The starting design was an antibody Fv, modelled with its heavy and light chains straddling a helix, a short loop and the following helix of its target, an antitoxin Xre/MbcA/ParS-like toxin-binding domain-containing protein from Pseudomonadota.

Target sequence: MTKKSELELRIDELQILAIETFGTKTMADAWLHKENFALGATPISMAESESSLEEVKKVLSAISYGGVV

Starting design: VH: EVQLVQSGAEVKKPGASVKVSCKASGYTDEVHWDHWVRQAPGQGLEWIGGISARRGITKYRQKFQGRVTMTADTSTSTVYMELSSLRSEDTAVYYCARAIIYDEDGNIHSGLTVWGQGTLVTVSS VL: DVQVTQSPSSLSASVGDRVTITCRSSQSLLGLLGFNSLSWYLHKPGKAPQLLIYEASNRASGVPDRFSGSGSGTDFTLTISSLQPEDFATYYCMQDFDQPWTFGQGTKVEIK

The two are predicted to dock like this:
């Protein structure tokens, strides 16, 4: 089994969280790959670092508890 | 391996409510949504709605909005579906089914992976 | 709502036959990353439904090789390459592309 890079692990984490939030892989992937006004970037591109990933996770958490996009 | 065990059959009168439980047992470390699907006699499968207990999100098919409530008790790994204002056409076998999103082996999945045994709800006068 | 329609509604076949069931969607189920949000289930009376195929073509764990799924976009096929006695059941496709999630009306496969 090939060992995943840190970037690949962050992308997996983000994908899993988005699928859990939106309920399907299709809805999650659409959200992850569309420019997000609140983030100023596509959510998936923000997996590039730990700090930017945390910003996306905060947005996903807000959606889960009735927050904004 | 996850198993879903549902509560027993119910007989109800029109206008009553029913609450069906679905308890997960076995290995439950995966990320998931739990869904409810029913089958009326002689009919196909119909999705009712779903719940993510971990995220606190419910989604209901519009035709059931206002009559269905899905809840979870994470301490017992149990989800519930309550259907109110029952009618004779609500007579069906009700299934819970788990959509496993991320399994312990690190694979991302889709589809309704694990199903409960079903609960017959009969609505008759 | 996204509608999925199966054909045929029923069929009779002999053990060993190749069986083909189709599922047509009212809109494309193809996601941005090239996967299709379409799954197939087997359902026998008195038993829980069983997932056979997810994302149009991926066989679920423990599902025999004789089951395969194909298709993309709006047209999908479940194939049973050599029908076995235990395969008589009703088969359903389901889309999870958009809510509400919807099932086809089912295809009853009867063994002669």

All structures and binding effects described here were computed, and none was measured. Antibody residues carry H: or L: for the heavy or light chain and are numbered sequentially along each, while target residues have no prefix.

The heavy chain covered the first of those helices. H:Val31, H:Ile101, H:Tyr102 and H:Ile108 gathered around Ile16, H:Trp33 lay against Glu20 and Gly23, and H:Arg54 formed a salt bridge with Glu20. H:Arg55 and H:Ile57 reached across to Ser64, near the target's C-terminus. The light chain met Thr24 in the loop and followed the next helix from Lys25, which paired with L:Glu55, to His33. Each variant was built on the best design so far, the incumbent, and compared with it.

The first variant put threonine in place of H:Arg54 and valine in place of H:Ile57, both in CDR-H2. Predicted binding was weaker. The arginine had offered a positive charge to Glu20, and the isoleucine had rested against Thr21 and Ser64. The variant could not be placed reliably on the target, so its contacts are unknown. Threonine cannot form a salt bridge and valine has less reach, and either loss may have mattered.

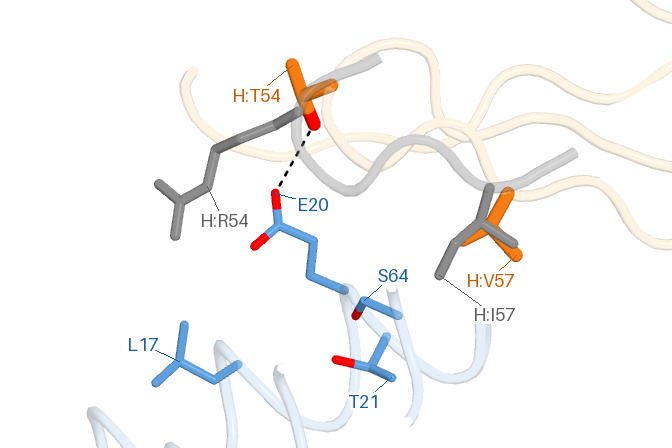
Threonine in place of H:Arg54 and valine in place of H:Ile57, with old side chains in gray, new ones in orange, and target residues Leu17, Glu20, Thr21 and Ser64 in blue. Throughout, dashed lines are the polar contacts of just the one model drawn; the description keeps to bonds found in a majority of the models.

Tyrosine in place of H:Arg55, together with histidine in place of L:Leu33 in CDR-L1, was predicted to diminish binding. The arginine had lain along Glu20 and hydrogen-bonded to Thr21, Ser64 and the backbone of Leu60, while the leucine had leaned on Asp29 and His33. No trustworthy pose emerged, though a rigid ring would probably struggle to replace a flexible hydrogen-bond donor like arginine.

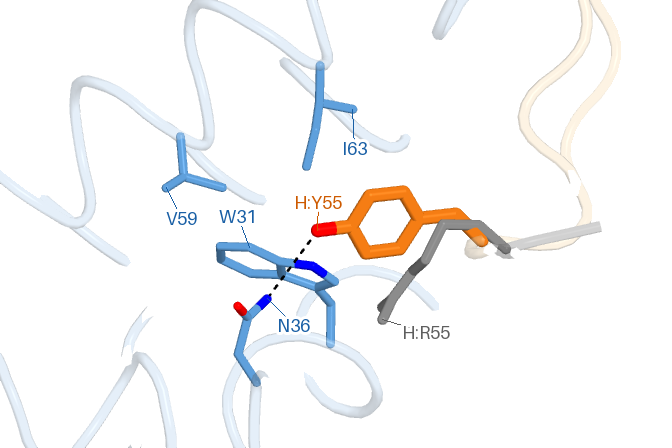
Tyrosine in place of H:Arg55, with the old binder laid onto the new pose and target residues Trp31, Asn36, Val59 and Ile63 drawn.

With serine in place of H:Arg55 and arginine in place of L:Leu32, the antibody was predicted to bind more weakly. Its position on the target was again uncertain. Serine is probably too short to reach the arginine's partners, and the light-chain mutation put a charge where leucine had made a nonpolar contact with Ala30. The two effects could not be separated.

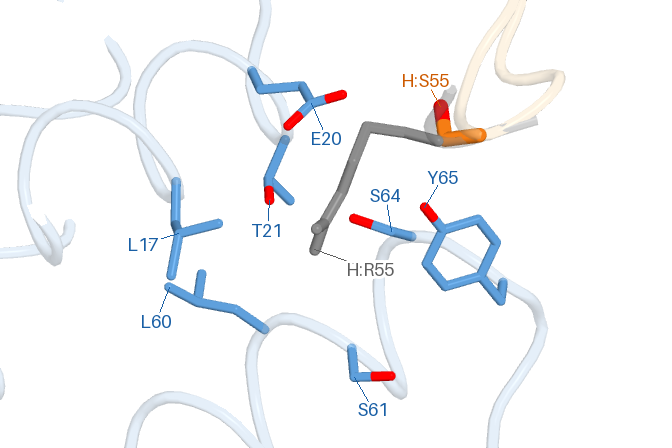
Serine in place of H:Arg55, shown with target residues including Glu20, Thr21, Leu60 and Ser64.

Valine in place of L:Leu32, on its own, was predicted to boost binding. This CDR-L1 side chain shifted its contact from Ala30 to Asp29, and across the interface H:Ile108 gained contact with Gln15. The more compact hydrophobic residue may have let the antibody settle better against the helix. This variant became the incumbent.

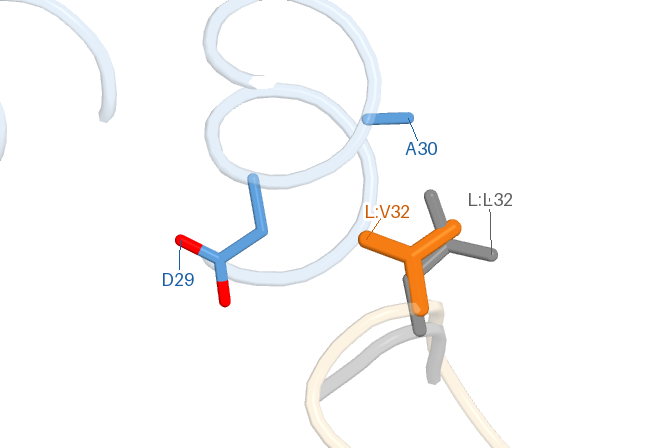
Valine in place of L:Leu32, beside target residues Asp29 and Ala30.

Next came asparagine in place of both H:Arg55 and L:Val32, and predicted binding was much weaker. In the incumbent, the arginine had formed a salt bridge with Glu20 and the valine had sat against Asp29. Asparagine offers neither the charge of one nor the nonpolar surface of the other, a plausible explanation that could not be checked without a dependable pose.

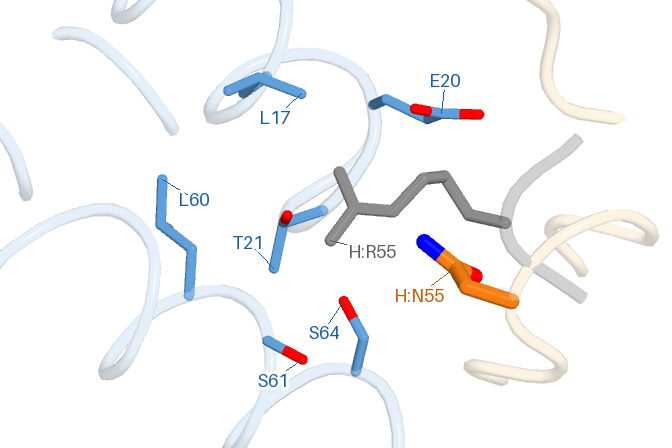
Asparagine in place of H:Arg55, with target residues including Leu17, Glu20, Thr21 and Ser64.

In CDR-L3, leucine went in place of L:Gln99 and histidine in place of L:Trp101. The modelled interface improved greatly. The glutamine had only grazed Phe22 and Thr24, whereas leucine packed against Thr24. The tryptophan had covered Gly23 and Thr24, whereas histidine just brushed Thr24. Contact with the target's short loop thus passed from one position to the other.

The heavy chain adjusted too. H:Trp33 moved its hydrogen bond from the backbone of Glu20 to that of Ile19, and H:Arg55 gained contact with Leu17 and a hydrogen bond to Tyr65. Meanwhile H:Ile57 let go of Thr21, and L:Phe35 of Lys25. Redistributing bulk over the loop may have seated the whole antibody better, although neither mutation can take the credit alone. Both were carried forward.

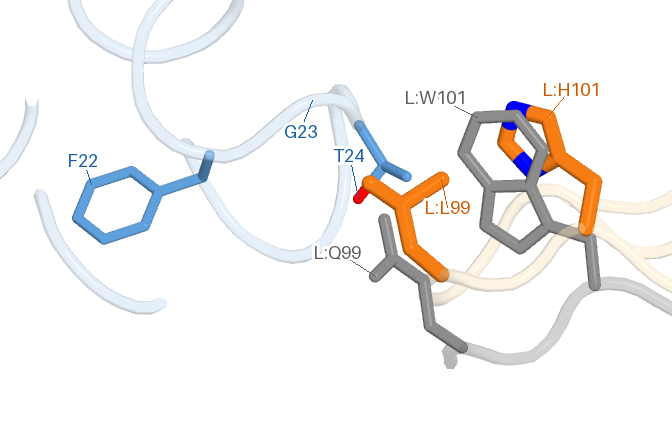
Leucine in place of L:Gln99 and histidine in place of L:Trp101, by target residues Phe22, Gly23 and Thr24.

Asparagine in place of L:Ser37 and phenylalanine in place of L:Asp98 were together predicted to be strongly deleterious. The serine, in CDR-L1, had hydrogen-bonded to Thr26, and the aspartate, in CDR-L3, had rested on Met27. Both replacements are larger and may have crowded the start of that helix, but the pose was too uncertain to show it.

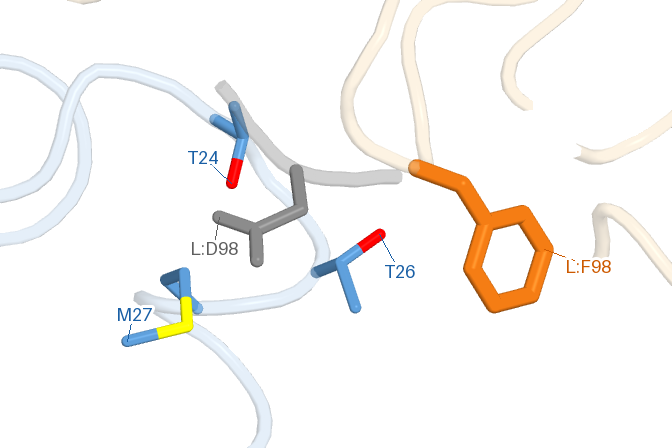
Phenylalanine in place of L:Asp98, with target residues Thr24, Thr26 and Met27.

A variant with lysine in place of H:Arg55 and phenylalanine in place of L:Val32 was predicted to bind far more weakly. By now the arginine had a salt bridge with Glu20 and hydrogen bonds to Ser64, Tyr65 and the backbone of Leu17. Lysine merely lay against Glu20. The phenylalanine met His33 instead of the valine's partners, Asp29 and Ala30. Elsewhere, hydrogen bonds from H:Lys59 to the Thr21 backbone and from H:Tyr102 to Asp12 disappeared. Positive charge alone seemed not to reproduce the bonding of arginine's branched tip, though the bulky ring may share the blame.

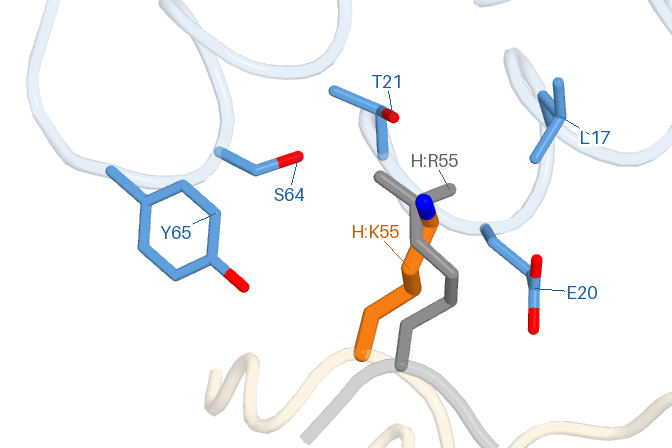
Lysine in place of H:Arg55, among target residues Leu17, Glu20, Thr21, Ser64 and Tyr65.

With histidine in place of H:Ile57 and glutamine in place of H:Ile108 in CDR-H3, the modelled interface deteriorated sharply. Histidine kept the contact with Ser64 and added a hydrogen bond to the Glu20 backbone, and H:Tyr102 gained one to Gln15. However, glutamine scarcely reached Gln15 and Lys25, where isoleucine had packed, and H:Arg55 lost its hold on Leu17 and Ser64. The new polar contacts apparently did not repay those losses.

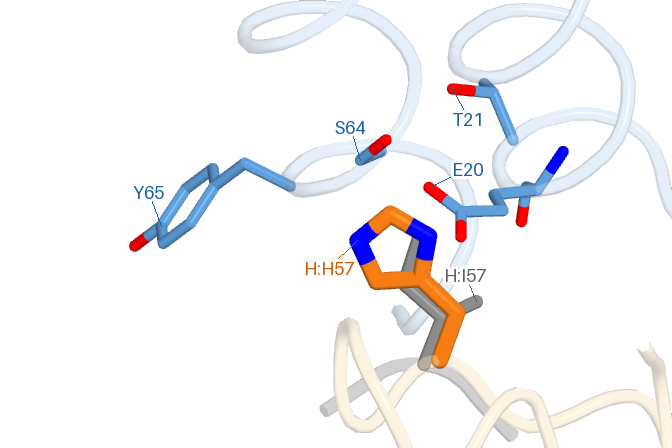
Histidine in place of H:Ile57, near target residues Glu20, Thr21, Ser64 and Tyr65.

Leucine in place of H:Ile108, as a single mutation, was predicted to diminish binding greatly. Isoleucine had fitted against Gln15 and Lys25, but leucine made only glancing contact with Ile19 and Lys25. The backbone hydrogen bond from H:Gly106 to Lys4 was lost, as was the contact of L:Asp98 with Met27, although L:Phe35 regained Lys25. Since the two side chains are isomers, this spot between the helices seems sensitive to where the side chain branches.

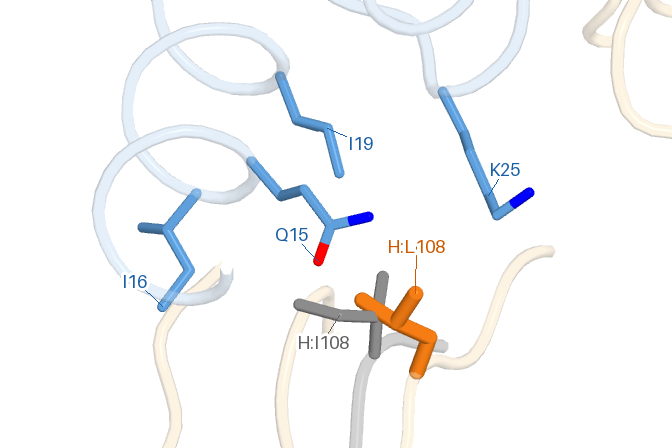
Leucine in place of H:Ile108, with target residues Gln15, Ile16, Ile19 and Lys25.

Another single mutation put phenylalanine in place of L:Leu33, and predicted binding was much weaker. The ring touched Asp29 and His33 just as leucine had, so the local contacts do not explain the result. Farther away, H:Arg55 traded its hydrogen bonding with Tyr65 for a bond to Thr21, and L:Asp98 left Met27. The larger side chain may have nudged the antibody out of position.

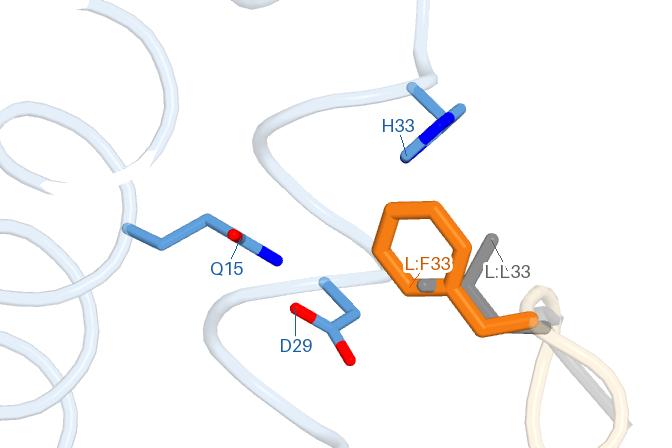
Phenylalanine in place of L:Leu33, with target residues Gln15, Asp29 and His33.

Pairing tyrosine in place of H:Arg55 with serine in place of H:Ile57 was predicted to be highly deleterious. Tyrosine lay against Glu20, Ser64 and Tyr65 without the arginine's salt bridge or hydrogen bonds, and serine hardly reached the isoleucine's partner, Ser64. H:Trp33, H:Lys59 and H:Tyr102 also lost hydrogen bonds. Covering this patch appeared to be a poor substitute for bonding to it.

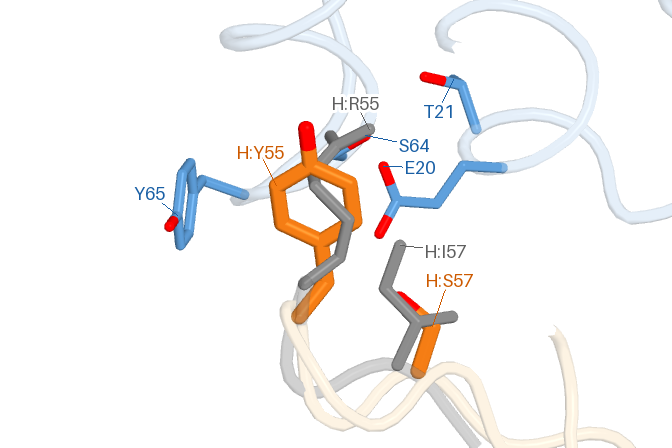
Tyrosine in place of H:Arg55 and serine in place of H:Ile57, with the old binder laid onto the new pose near target residues Glu20, Thr21, Ser64 and Tyr65.

Arginine in place of H:Ser52 and serine in place of H:Arg55 swapped two residues within CDR-H2, and the result was predicted to bind far more weakly. The original serine had only skimmed Glu20, and no reliable pose showed where the new arginine went. It presumably could not rebuild the network around Leu17, Glu20, Ser64 and Tyr65 from a different anchor point.

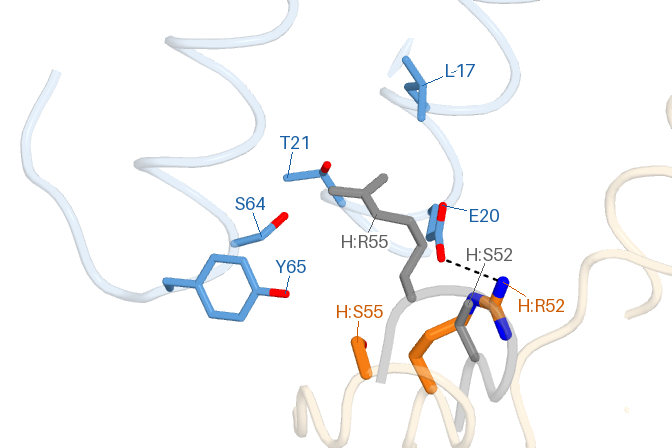
Serine in place of H:Arg55 and arginine in place of H:Ser52, with target residues Leu17, Glu20, Thr21, Ser64 and Tyr65.

Arginine in place of H:Ser52 was also combined with alanine in place of L:Leu99. Predicted binding was much weaker, and the pose was unresolved. H:Arg55 was intact this time, so an extra arginine may simply have crowded CDR-H2. Equally, alanine lacks most of the side chain that had covered Thr24.

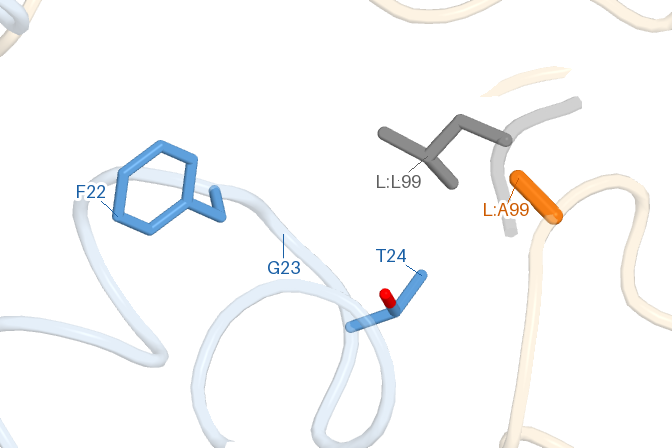
Alanine in place of L:Leu99, with target residues Phe22, Gly23 and Thr24.

Arginine in place of H:His109 in CDR-H3, along with alanine in place of L:Ser37, was predicted to be beneficial. Neither histidine nor arginine made a steady contact with the target, and alanine gave up the serine's hydrogen bond to Thr26 for a faint touch. H:Tyr102 gained a hydrogen bond to Lys4, while H:Val31 lost contact with Glu20. These changes do not clearly explain the gain, but they suggest that the Thr26 bond was dispensable. Both mutations joined the incumbent.

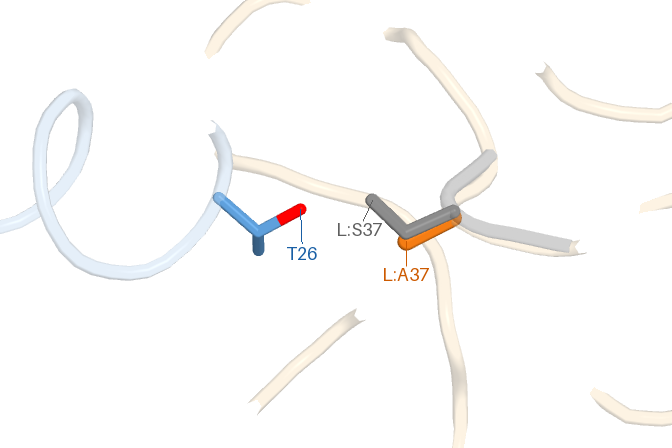
Alanine in place of L:Ser37, beside target residue Thr26.

Leucine in place of H:Val31 in CDR-H1 and tyrosine in place of L:Asp96 in CDR-L3 were predicted to diminish binding severely. The valine had sat on Ile16, and the aspartate had been just within reach of Thr24 and Thr26. Both mutations added bulk, but with no credible pose, crowding remains a guess.

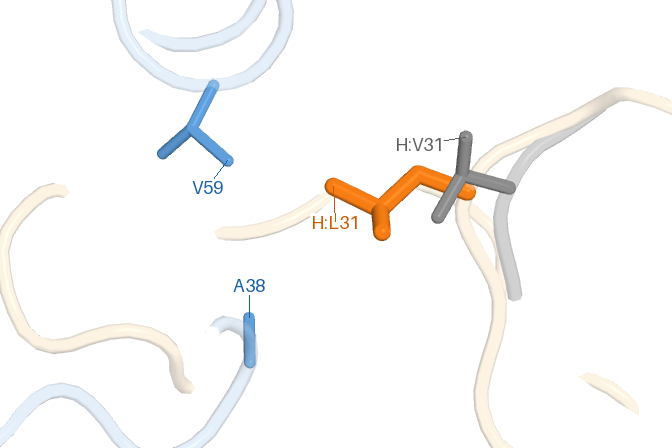
Leucine in place of H:Val31, with the old binder laid onto the new pose and target residues Ala38 and Val59 drawn.

The best design overall therefore carried valine in place of L:Leu32, alanine in place of L:Ser37, leucine in place of L:Gln99, histidine in place of L:Trp101 and arginine in place of H:His109. It was predicted to bind far more tightly than the starting design, and its interface was modelled with confidence.

Final design: VH: EVQLVQSGAEVKKPGASVKVSCKASGYTDEVHWDHWVRQAPGQGLEWIGGISARRGITKYRQKFQGRVTMTADTSTSTVYMELSSLRSEDTAVYYCARAIIYDEDGNIRSGLTVWGQGTLVTVSS VL: DVQVTQSPSSLSASVGDRVTITCRSSQSLLGVLGFNALSWYLHKPGKAPQLLIYEASNRASGVPDRFSGSGSGTDFTLTISSLQPEDFATYYCMQDFDLPHTFGQGTKVEIK

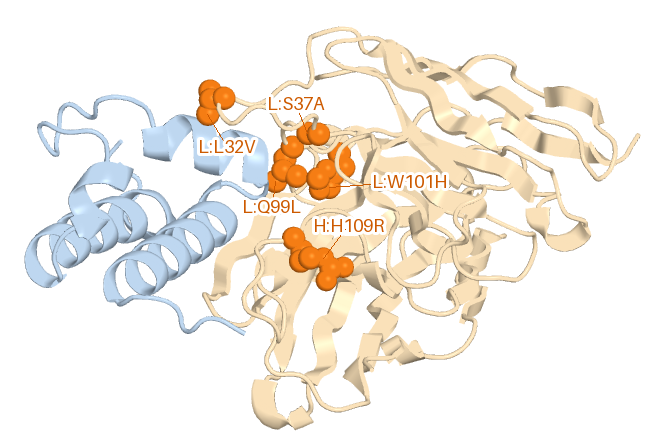
The whole final complex, with the target in pale blue, the binder in pale orange and the side chains that differ from the start as orange spheres.

Against this target, the predictions favor a polar network around Glu20 with closely fitted hydrophobic residues beside it. H:Arg54 and H:Arg55 pair with the glutamate, and H:Arg55 also links the Leu17 backbone to Ser64 and Tyr65. Every variant lacking H:Arg55 had weaker predicted binding, although each also carried a second mutation. H:Trp33 and H:Lys59 bond to the target's backbone, H:Tyr102 reaches Lys4 and Asp12, and L:Glu55 supplies a negative charge for Lys25.

For packing, the predictions favor H:Val31 and H:Ile101 on Ile16, isoleucine at H:108 against Gln15 and Lys25, and a compact valine at L:32 next to leucine at L:33 along the helix from Asp29 to His33. Over Gly23 and Thr24 they prefer leucine at L:99 combined with histidine at L:101, with L:Phe97 and L:Asp98 covering the start of the next helix. They argue against replacing or moving the CDR-H2 arginines, putting aromatic rings at L:32 or L:33, exchanging fitted hydrophobic residues for polar ones, and assuming that a swap as modest as leucine for isoleucine will be harmless.